A tryptophan on one of the target's helices sits at the centre of this site, with leucines, a proline and a short loop nearby. The target is a DUF2294 family protein from Cyanobacteriota, possibly just one domain of it, and the binder is a 115-residue nanobody. All structures and binding effects here are computed, not measured at the bench.

Target: MTLSNPDLFNLERQIARTIQDFYDRLLGVSQSQVSCHLSNQILTIVIENSISIPEKLTLTSRESNAVLRWRSQLETAIQSQIRSAIEAKLKVPVLDVLIDTNLQAQRTGLILILESIPTALTNPT

Starting nanobody: QVQLQESGGGLVQAGGSLRLSCAASGSSVSKYLSTWYRQAPGKQREWVATMSPMGITAYASSVEGRFTLSRDNAKNTVYLQMNSLKPEDTAVYYCNLRRGDDDYWGQGTQVTVSS

In silico complex, binder last:
């Protein structure tokens, strides 16, 4: 094992808090719940309750396309910040940040592809 | 507590322009999701425009290209510039600032567009 369960768990929780802080600032939300799983070079993140009140109010209207475009713009704008924050935490370059939001389910998924296995996973503490 | 004051409404002829202001006290507007809603008599309140705390905006299809949402952090004020106004834009306009459980509303400003 490259890390014990407690060490990996703590790292995943730190990442989850970082992502939650980004989404809280981005969308003015405070009740999102973030889960995170780091395995080798793949970081998987799921955010529940990840949509804003205007987005919720437009789900059943013809304005859903406008809010989908807005969501895409927001997610594009924060990719570099997410990349930089994760690189600082994991000490490895991020090759890709893949983000998608299901507005109806109020859920956002992120997959980050890392250049290498993070040192925290390969160096027992 | 955050307190909001809308202003800038009034009577204008079709094709005219108005700028609505939403001045806040008690906290910085830049911390909040900023939204304008409007409500015409006998109709449900409808979403008009939203600006994220990062300043990224979205508009309802009926106003896109005509309305512009902006803010001035030094004046702690959010603006809705309304150009090419139509009689259909006649409504009471409400400013909303939201962050988590914090949900602040102004009392509204009337916009009336005559043909």
């Amino acid at each position: 094992m490259t890390l014990s369960n407690p060490d990996l768990f703590n790292l995943e929780r730190q990442i989850a808090r970082t992502i939650q802080d980004f989404y809280d600032r981005l969308l003015g939300v405070s009740q999102s719940q973030v889960s995170c799983h780091l395995s080798n070079q793949i970081l998987t993140i799921v955010i529940e309750n990840s949509i804003s009140i205007p987005e919720k109010l437009t789900l059943t209207s013809r304005e859903s396309n406008a809010v989908l475009r807005w969501r895409s713009q927001l997610e594009t704008a924060i990719q570099s910040q997410i990349r930089s924050a994760i690189e600082a935490k994991l000490k490895v370059p991020v090759l890709d940040v893949l983000i998608d939001t299901n507005l109806q389910a109020q859920r956002t998924g992120l997959i980050l592809i890392l250049e290498s296995i993070p040192t925290a996973l390969t160096n027992p503490t | 507590q955050v307190q909001l004051q809308e202003s800038g409404g009034g009577l204008v002829q079709a094709g005219g322009s108005l700028r609505l202001s939403c001045a806040a006290s008690g906290s910085s507007v830049s911390k909040y999701l900023s939204t304008w809603y409007r409500q015409a008599p006998g109709k449900q309140r409808e979403w008009v425009a939203t600006m994220s705390p990062m300043g990224i905006t979205a508009y309802a299809s009926s106003v896109e290209g005509r309305f512009t949402l902006s803010r001035d952090n030094a004046k702690n004020t959010v603006y809705l510039q309304m150009n090419s106004l139509k009689p259909e834009d006649t409504a009471v306009y409400y400013c909303n600032l939201r962050r988590g459980d914090d949900d602040y509303w102004g009392q509204g400003t009337q916009v009336t567009v005559s043909s």

Numbering is sequential along each chain, not an antibody scheme. Substituted residues are always the binder's, and the residues they touch are the target's.

The first round changes Thr57 to Ser in CDR2, where the threonine only grazes target Trp70 and Gln73. Here the substitution is predicted to raise binding. Serine grazes the same pair, so the contacts don't explain the gain. Ser57 is carried forward.

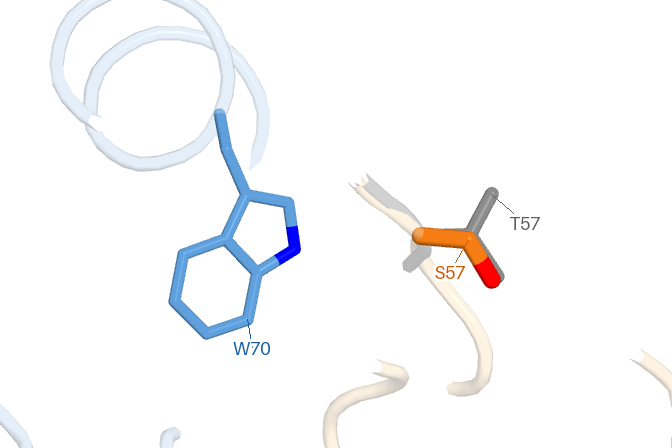
Thr57 to Ser beside target Trp70, with the old side chain gray, the new one orange and target residues blue. Throughout, dashed lines are the polar contacts of just the one model drawn; a bond that most other predictions lack is treated as absent in the text.

Round two changes Asp101 to Thr in CDR3, where the aspartate hydrogen-bonds to target Gln31. Next to the running best, the variant is predicted to bind about equally well. Threonine merely brushes Ser30, suggesting that the lost bond is worth little. Asp101 stays.

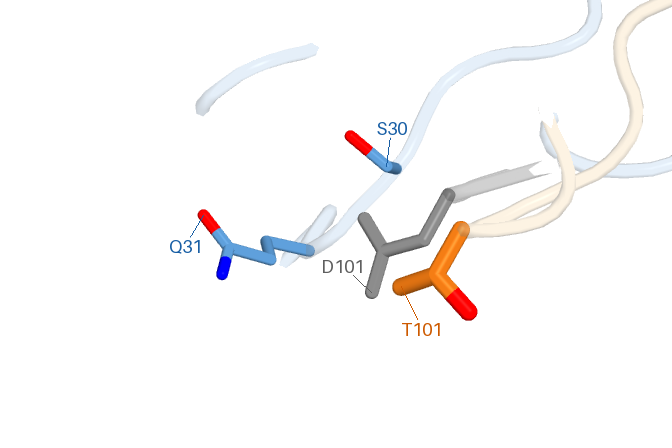
Asp101 to Thr near target Ser30 and Gln31.

Round three combines Met54 to Ala, Ser57 to Thr and Asp101 to Thr. The CDR2 methionine rests against target Leu26, Ala77 and Ile78, while the other two sit as before. Predicted affinity drops sharply. Ala54 makes no lasting contact and both threonines touch only lightly, so lost hydrophobic packing is the main suspect.

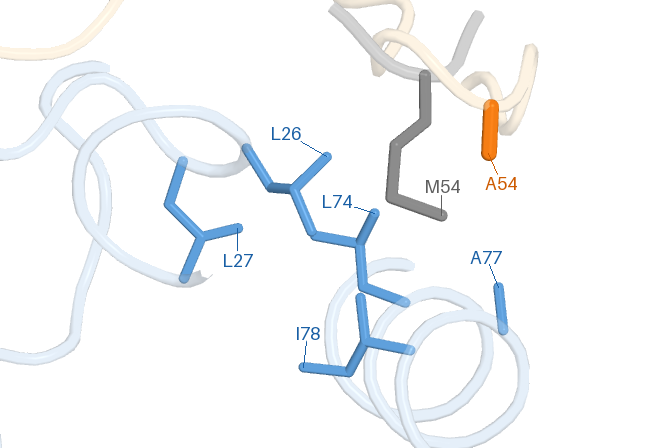
Met54 to Ala among target Leu26, Leu74, Ala77 and Ile78.

Round four takes Met54 to Ala alone, at that same patch. Relative to the running best, this makes a far poorer binder in the prediction. This substitution is therefore enough for a large loss, probably because a methyl group cannot reach the nonpolar surface that methionine covers. Met54 stays.

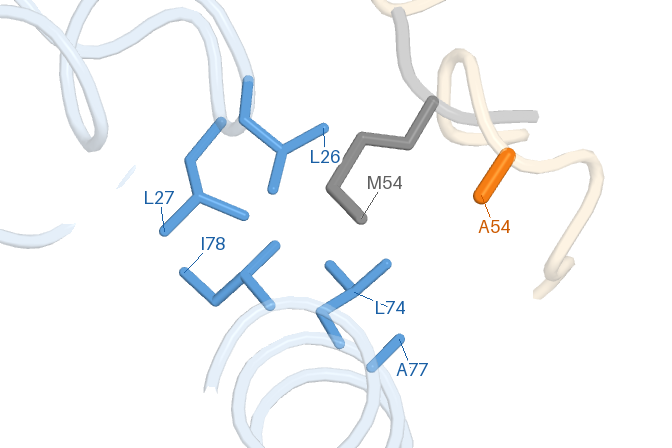
Met54 to Ala alone, facing target Leu26, Ala77 and Ile78.

Round five pairs Met54 to Ile with Ala58 to Gly. The methionine lies on its hydrophobic patch, and the alanine against target Trp70. Here the pair raises predicted binding. Ile54 packs against Leu26 and Leu74, Gly58 hardly touches Trp70, and binder Gly100 gains a backbone hydrogen bond to target Val29. A branched hydrophobe plausibly suits those leucines, though neither substitution can take sole credit. Both are carried forward.

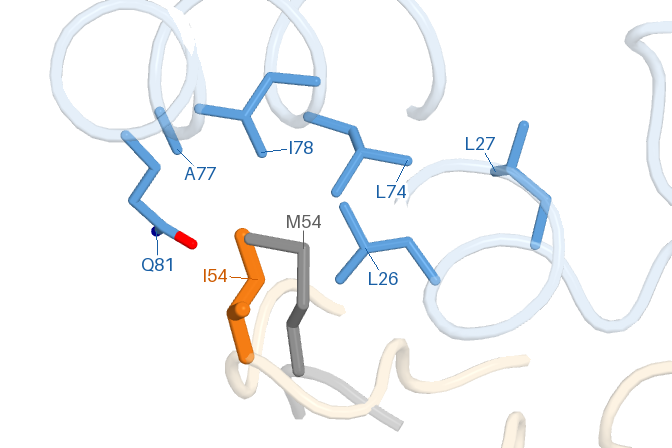
Met54 to Ile near target Leu26, Leu74 and Ile78.

Round six changes Leu33 to Ala and Ser57 to Tyr. The CDR1 leucine contacts target Leu27, Gly28, Pro54 and Trp70, while the serine skims Trp70 and Gln73. Next to the running best, the variant is predicted to bind far worse, and it finds no reliable pose. Removing a central hydrophobe is a likely cause, but the bulky tyrosine could contribute. Neither is kept.

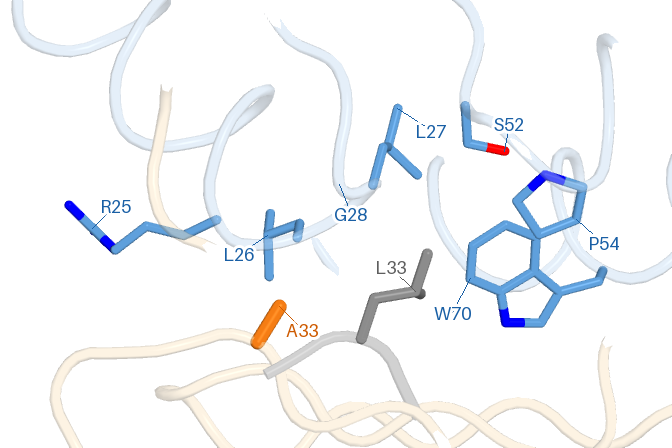
Leu33 to Ala among target Leu27, Gly28, Pro54 and Trp70.

Round seven brings Lys31 to Leu, Ser57 to Thr and Gly58 to Ala. The CDR1 lysine grazes target Arg25, and the other two lie lightly beside Trp70. Predicted affinity is essentially flat. Leu31 and Thr57 remain peripheral, Ala58 packs on Trp70 again, and binder Leu33 loses target Leu27. There seems to be room for a methyl at 58, but the running best stands.

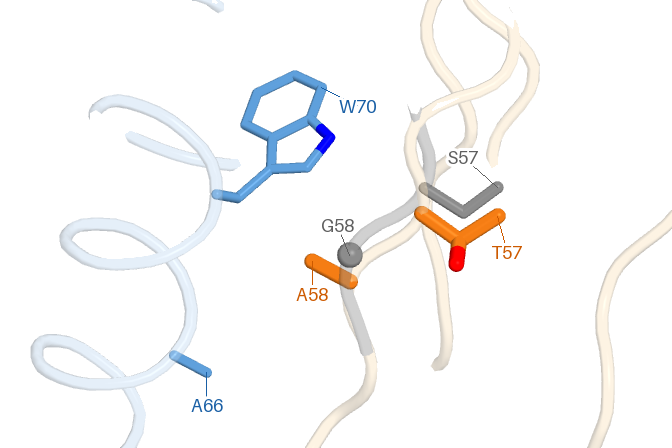
Ser57 to Thr and Gly58 to Ala near target Ala66 and Trp70.

Round eight combines Ser57 to Thr, at the edge of target Trp70, with Arg98 to Trp in CDR3, where arginine lies against Gly28 and Ile53. Relative to the running best, the modelled binder is about equivalent. Trp98 adds target Val29 and Ser52, and binder Arg99 gains a salt bridge to target Asp24, but the backbone bond from binder Gly100 to Val29 is among the contacts lost. Gains and losses may cancel, and neither substitution is kept.

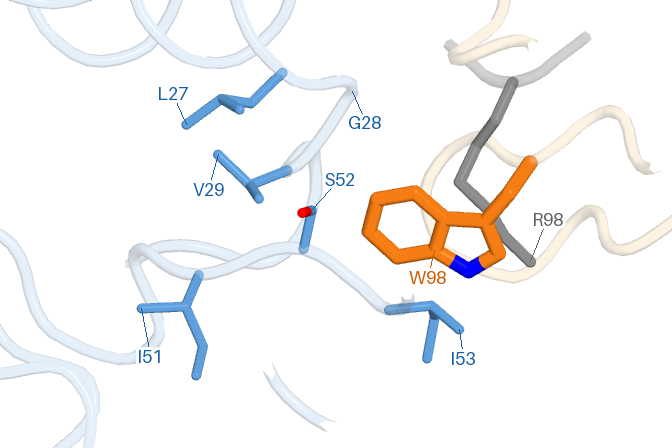
Arg98 to Trp beside target Gly28, Val29, Ser52 and Ile53.

Round nine changes Tyr59 to Ile, Arg99 to Glu and Gly100 to Arg. The tyrosine grazes target Ala66, the arginine grazes Arg25 and Gly28, and the glycine makes its backbone bond to Val29. Here the trio is predicted to raise binding. Ile59 and Glu99 touch only lightly, Arg100 trades the backbone bond for packing against Asp24, and binder Ser62 gains hydrogen bonds to target Glu63. Charge matching may help, with Arg100 near an aspartate and Glu99 near an arginine, but no substitution is isolated. All three are carried forward.

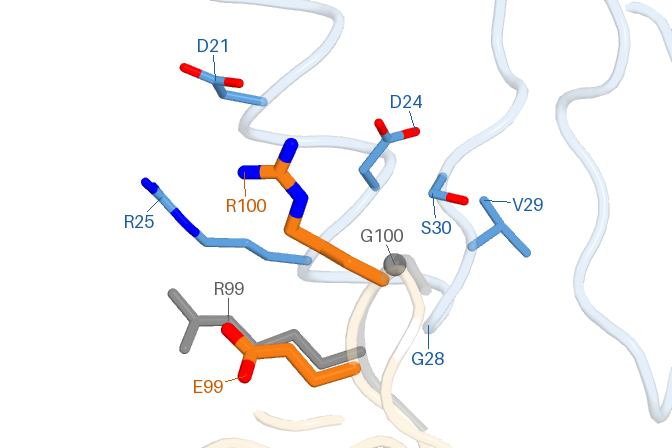
Gly100 to Arg and Arg99 to Glu near target Asp24, Arg25 and Val29.

Round ten tries Leu33 to Phe and Ile59 to Thr. The leucine sits against target Leu27, Pro54 and Trp70, and the isoleucine brushes Ala66. Next to the running best, predicted binding is much worse. Phe33 keeps those partners and adds target Ser52, while Thr59 stays marginal. However, binder Thr35 and Trp47 lose target Pro54, and binder Tyr37 loses Leu57. The ring may prop the surfaces apart, though Thr59 cannot be cleared. Both are dropped.

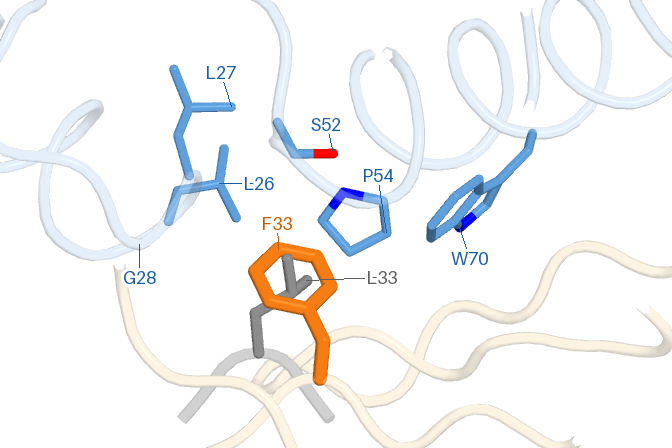
Leu33 to Phe among target Leu27, Ser52, Pro54 and Trp70.

Round eleven changes Ser52 to Gly, Ile56 to Phe and Gly58 to Phe, all in CDR2. The serine and glycine barely meet the target, whereas Ile56 makes a backbone hydrogen bond with Trp70 and packs against Gln73, Leu74 and Ala77. Computed affinity falls steeply, and no dependable pose emerges. Two new rings may be too much against this helix. None is kept.

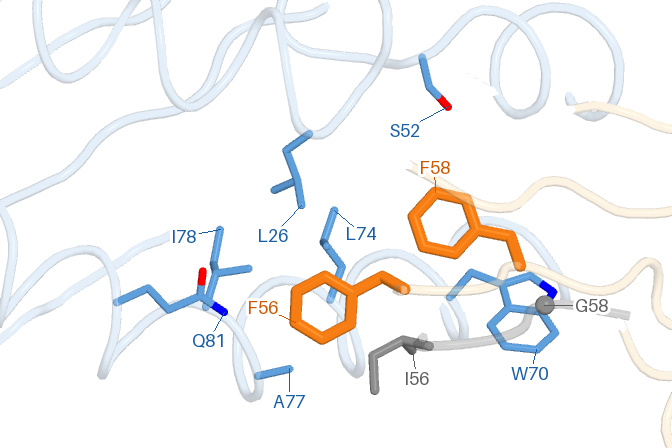
Ile56 to Phe and Gly58 to Phe near target Trp70, Leu74 and Ala77.

Round twelve pairs Gly58 to Asn, beside target Trp70, with Arg100 to Ile, where arginine rests on Asp24. Relative to the running best, the pair makes a far poorer predicted binder, with no trustworthy pose. Crowding at 58 and losing the positive charge near Asp24 are both plausible causes. Both are discarded.

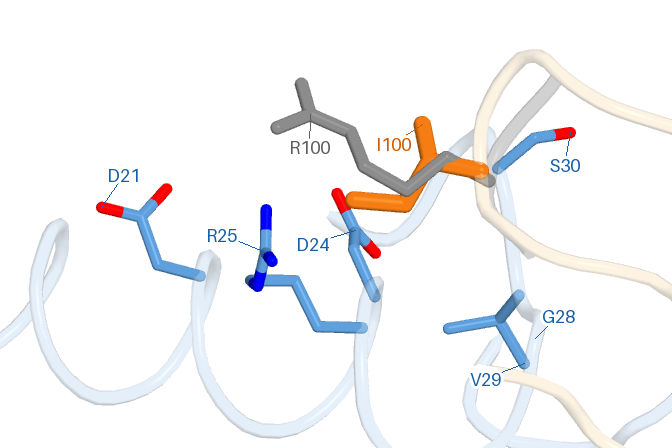
Arg100 to Ile near target Asp21, Asp24 and Arg25.

Round thirteen makes Ser57 to Met, Arg98 to Asn and Asp101 to Val. The serine skims target Trp70 and Gln73. Arg98 now hydrogen-bonds to the Gly28 backbone and packs on Gly28 and Ile53, and Asp101 bonds to Ser30. Here the set lowers predicted binding. Met57 stays peripheral, Asn98 retains only Ile53, and Val101 just brushes Ser30. A weaker hold on the target's loop may be responsible, and the running best stands.

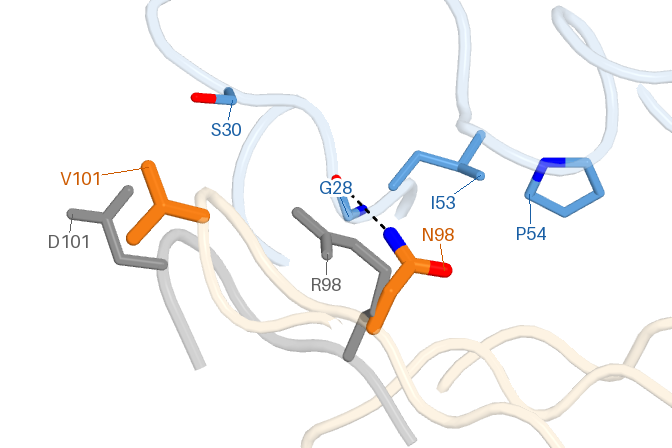
Arg98 to Asn and Asp101 to Val near target Gly28, Ser30 and Ile53.

Round fourteen changes only Gly58 to Asp, where the glycine barely meets target Trp70. Next to the running best, the variant is predicted to bind far worse and has no convincing pose. Since glycine and alanine both fit, the likely problem is forcing a larger, charged group against the indole ring. Gly58 stays.

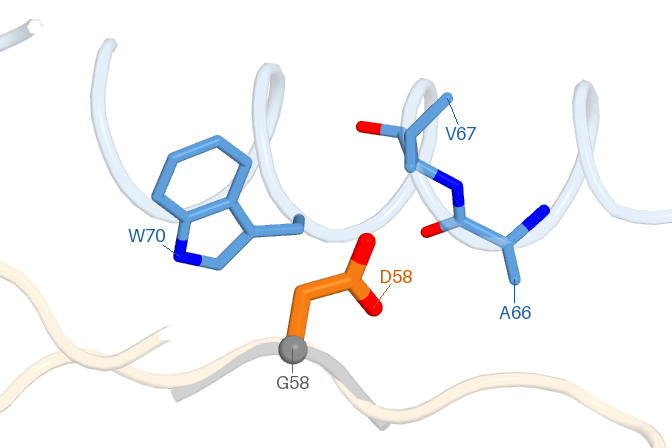
Gly58 to Asp laid onto the earlier design's pose, near target Ala66, Val67 and Trp70.

Round fifteen combines Pro53 to Gly, Gly58 to Glu and Arg98 to Ala. The CDR2 proline packs against target Leu26, the glycine adjoins Trp70, and the arginine holds Gly28 and Ile53. Predicted affinity plunges, again without a reliable pose. Glutamate may repeat aspartate's problem, but the other two substitutions also remove contacting side chains. None is kept.

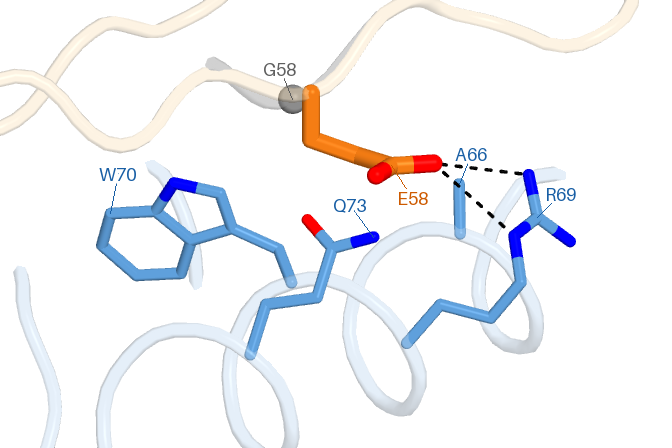
Gly58 to Glu near target Ala66, Arg69, Trp70 and Gln73.

Round sixteen tries Ser57 to Arg and Glu99 to Ser, which graze target Trp70 and Gln73, and Arg25 and Gly28, respectively. Relative to the running best, the predicted binder is roughly equivalent. Both new residues touch lightly, binder Arg100 gains target Val29 and Ser30, and binder Asp101 loses its bond to Ser30. The negative charge at 99 thus looks dispensable. The running best is unchanged.

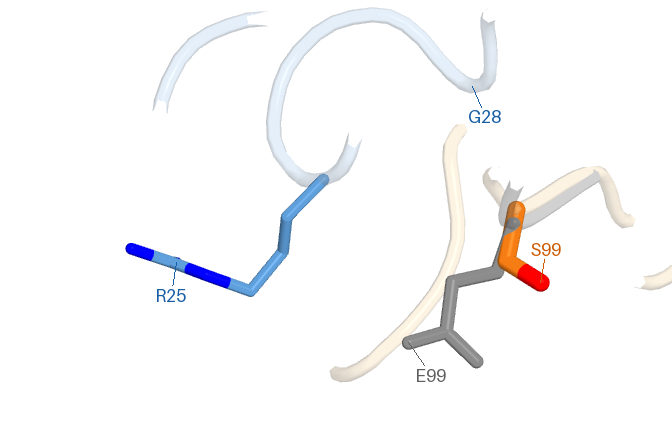
Glu99 to Ser near target Arg25 and Gly28.

Round seventeen changes Thr50 to Val in CDR2, where threonine packs against target Pro54 and Trp70. Here the substitution keeps predicted binding about steady. Valine holds both partners, although binder Leu33 and Thr35 lose Pro54 and binder Trp47 loses Glu63. Shape seems to matter more than the hydroxyl. Thr50 stays.

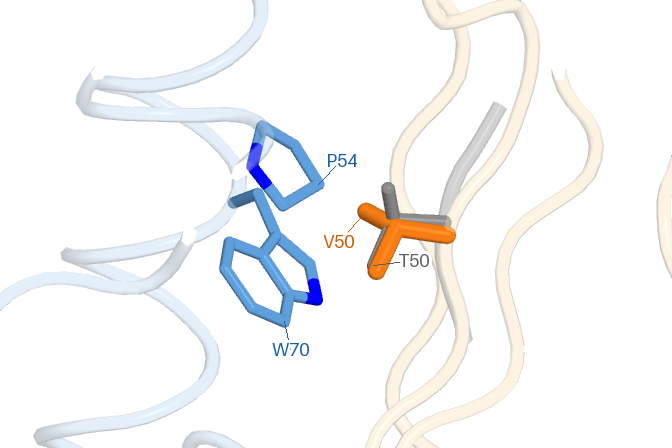
Thr50 to Val against target Pro54 and Trp70.

Round eighteen takes Arg98 to Trp alone, replacing the residue that bonds to the target's Gly28 backbone and lies against Ile53. Next to the running best, the variant is predicted to bind far worse. Trp98 packs on both residues but lacks the bond, and binder Ile56 and Ser62 lose contact with target Ala77 and a bond to Glu63, respectively. In round eight, arginine had no such bond to lose and its CDR3 neighbours differed, which may explain the contrast. Arg98 stays.

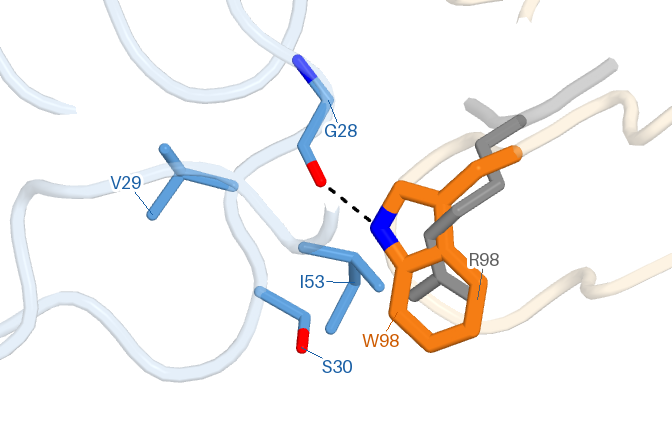
Arg98 to Trp near target Gly28, Val29, Ser30 and Ile53.

Round nineteen pairs Thr50 to Ala with Arg98 to Gln. The threonine contacts target Pro54 and Trp70, and the arginine Gly28 and Ile53. Predicted affinity goes down. Ala50 loses Pro54, Gln98 keeps the backbone bond but packs only on Ile53, and binder Ser62 loses a bond to target Glu63. Thinner packing at either position could be the cause. Neither is kept.

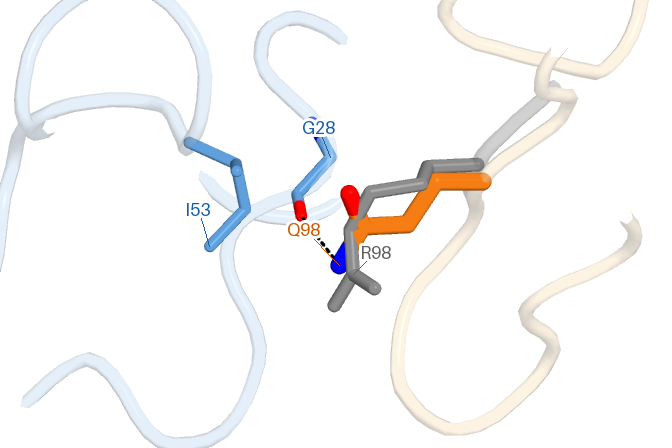
Arg98 to Gln beside target Gly28 and Ile53.

The best design overall comes from round nine and carries Met54 to Ile, Thr57 to Ser, Ala58 to Gly, Tyr59 to Ile, Arg99 to Glu and Gly100 to Arg. It is predicted to bind far better than the start, with a confidently modelled interface.

Final nanobody: QVQLQESGGGLVQAGGSLRLSCAASGSSVSKYLSTWYRQAPGKQREWVATMSPIGISGIASSVEGRFTLSRDNAKNTVYLQMNSLKPEDTAVYYCNLRERDDDYWGQGTQVTVSS

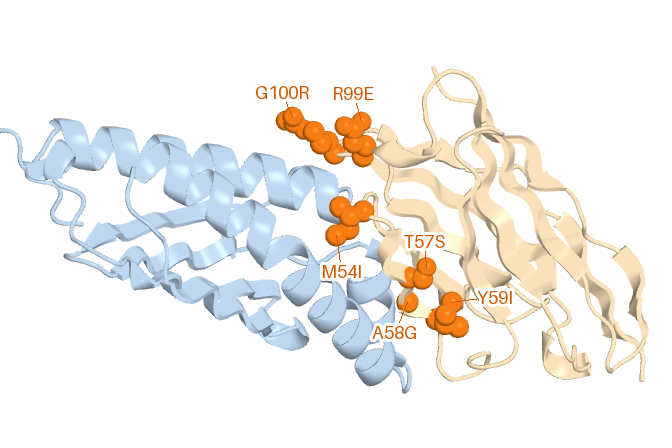
The final complex, with the target pale blue, the binder pale orange and side chains that differ from the start as orange spheres.

The predictions favor a closely fitted, mostly nonpolar surface around target Trp70 and Pro54. On the binder, that means leucine at 33, threonine or valine at 50, isoleucine at 56, and a sizeable hydrophobe at 54 to reach target Leu26. Position 58 needs to stay as small as glycine or alanine. Binder Tyr37 and Trp47, never varied here, extend the packing, while Ser61, Ser62 and Glu64 supply polar contacts to target Glu63 and Arg69.

In CDR3, the predictions favor Arg98 against the target's Gly28 backbone and, less certainly, Arg100 beside target Asp24. Binder positions 31, 57, 99 and 101 appear more forgiving. The clearest things to avoid are alanine at 54, aspartate at 58, and tryptophan at 98 in the final loop. Other large residues at 58, aromatics at 33 or 56, and alanine at 33 also look risky, though they were only tried alongside other substitutions.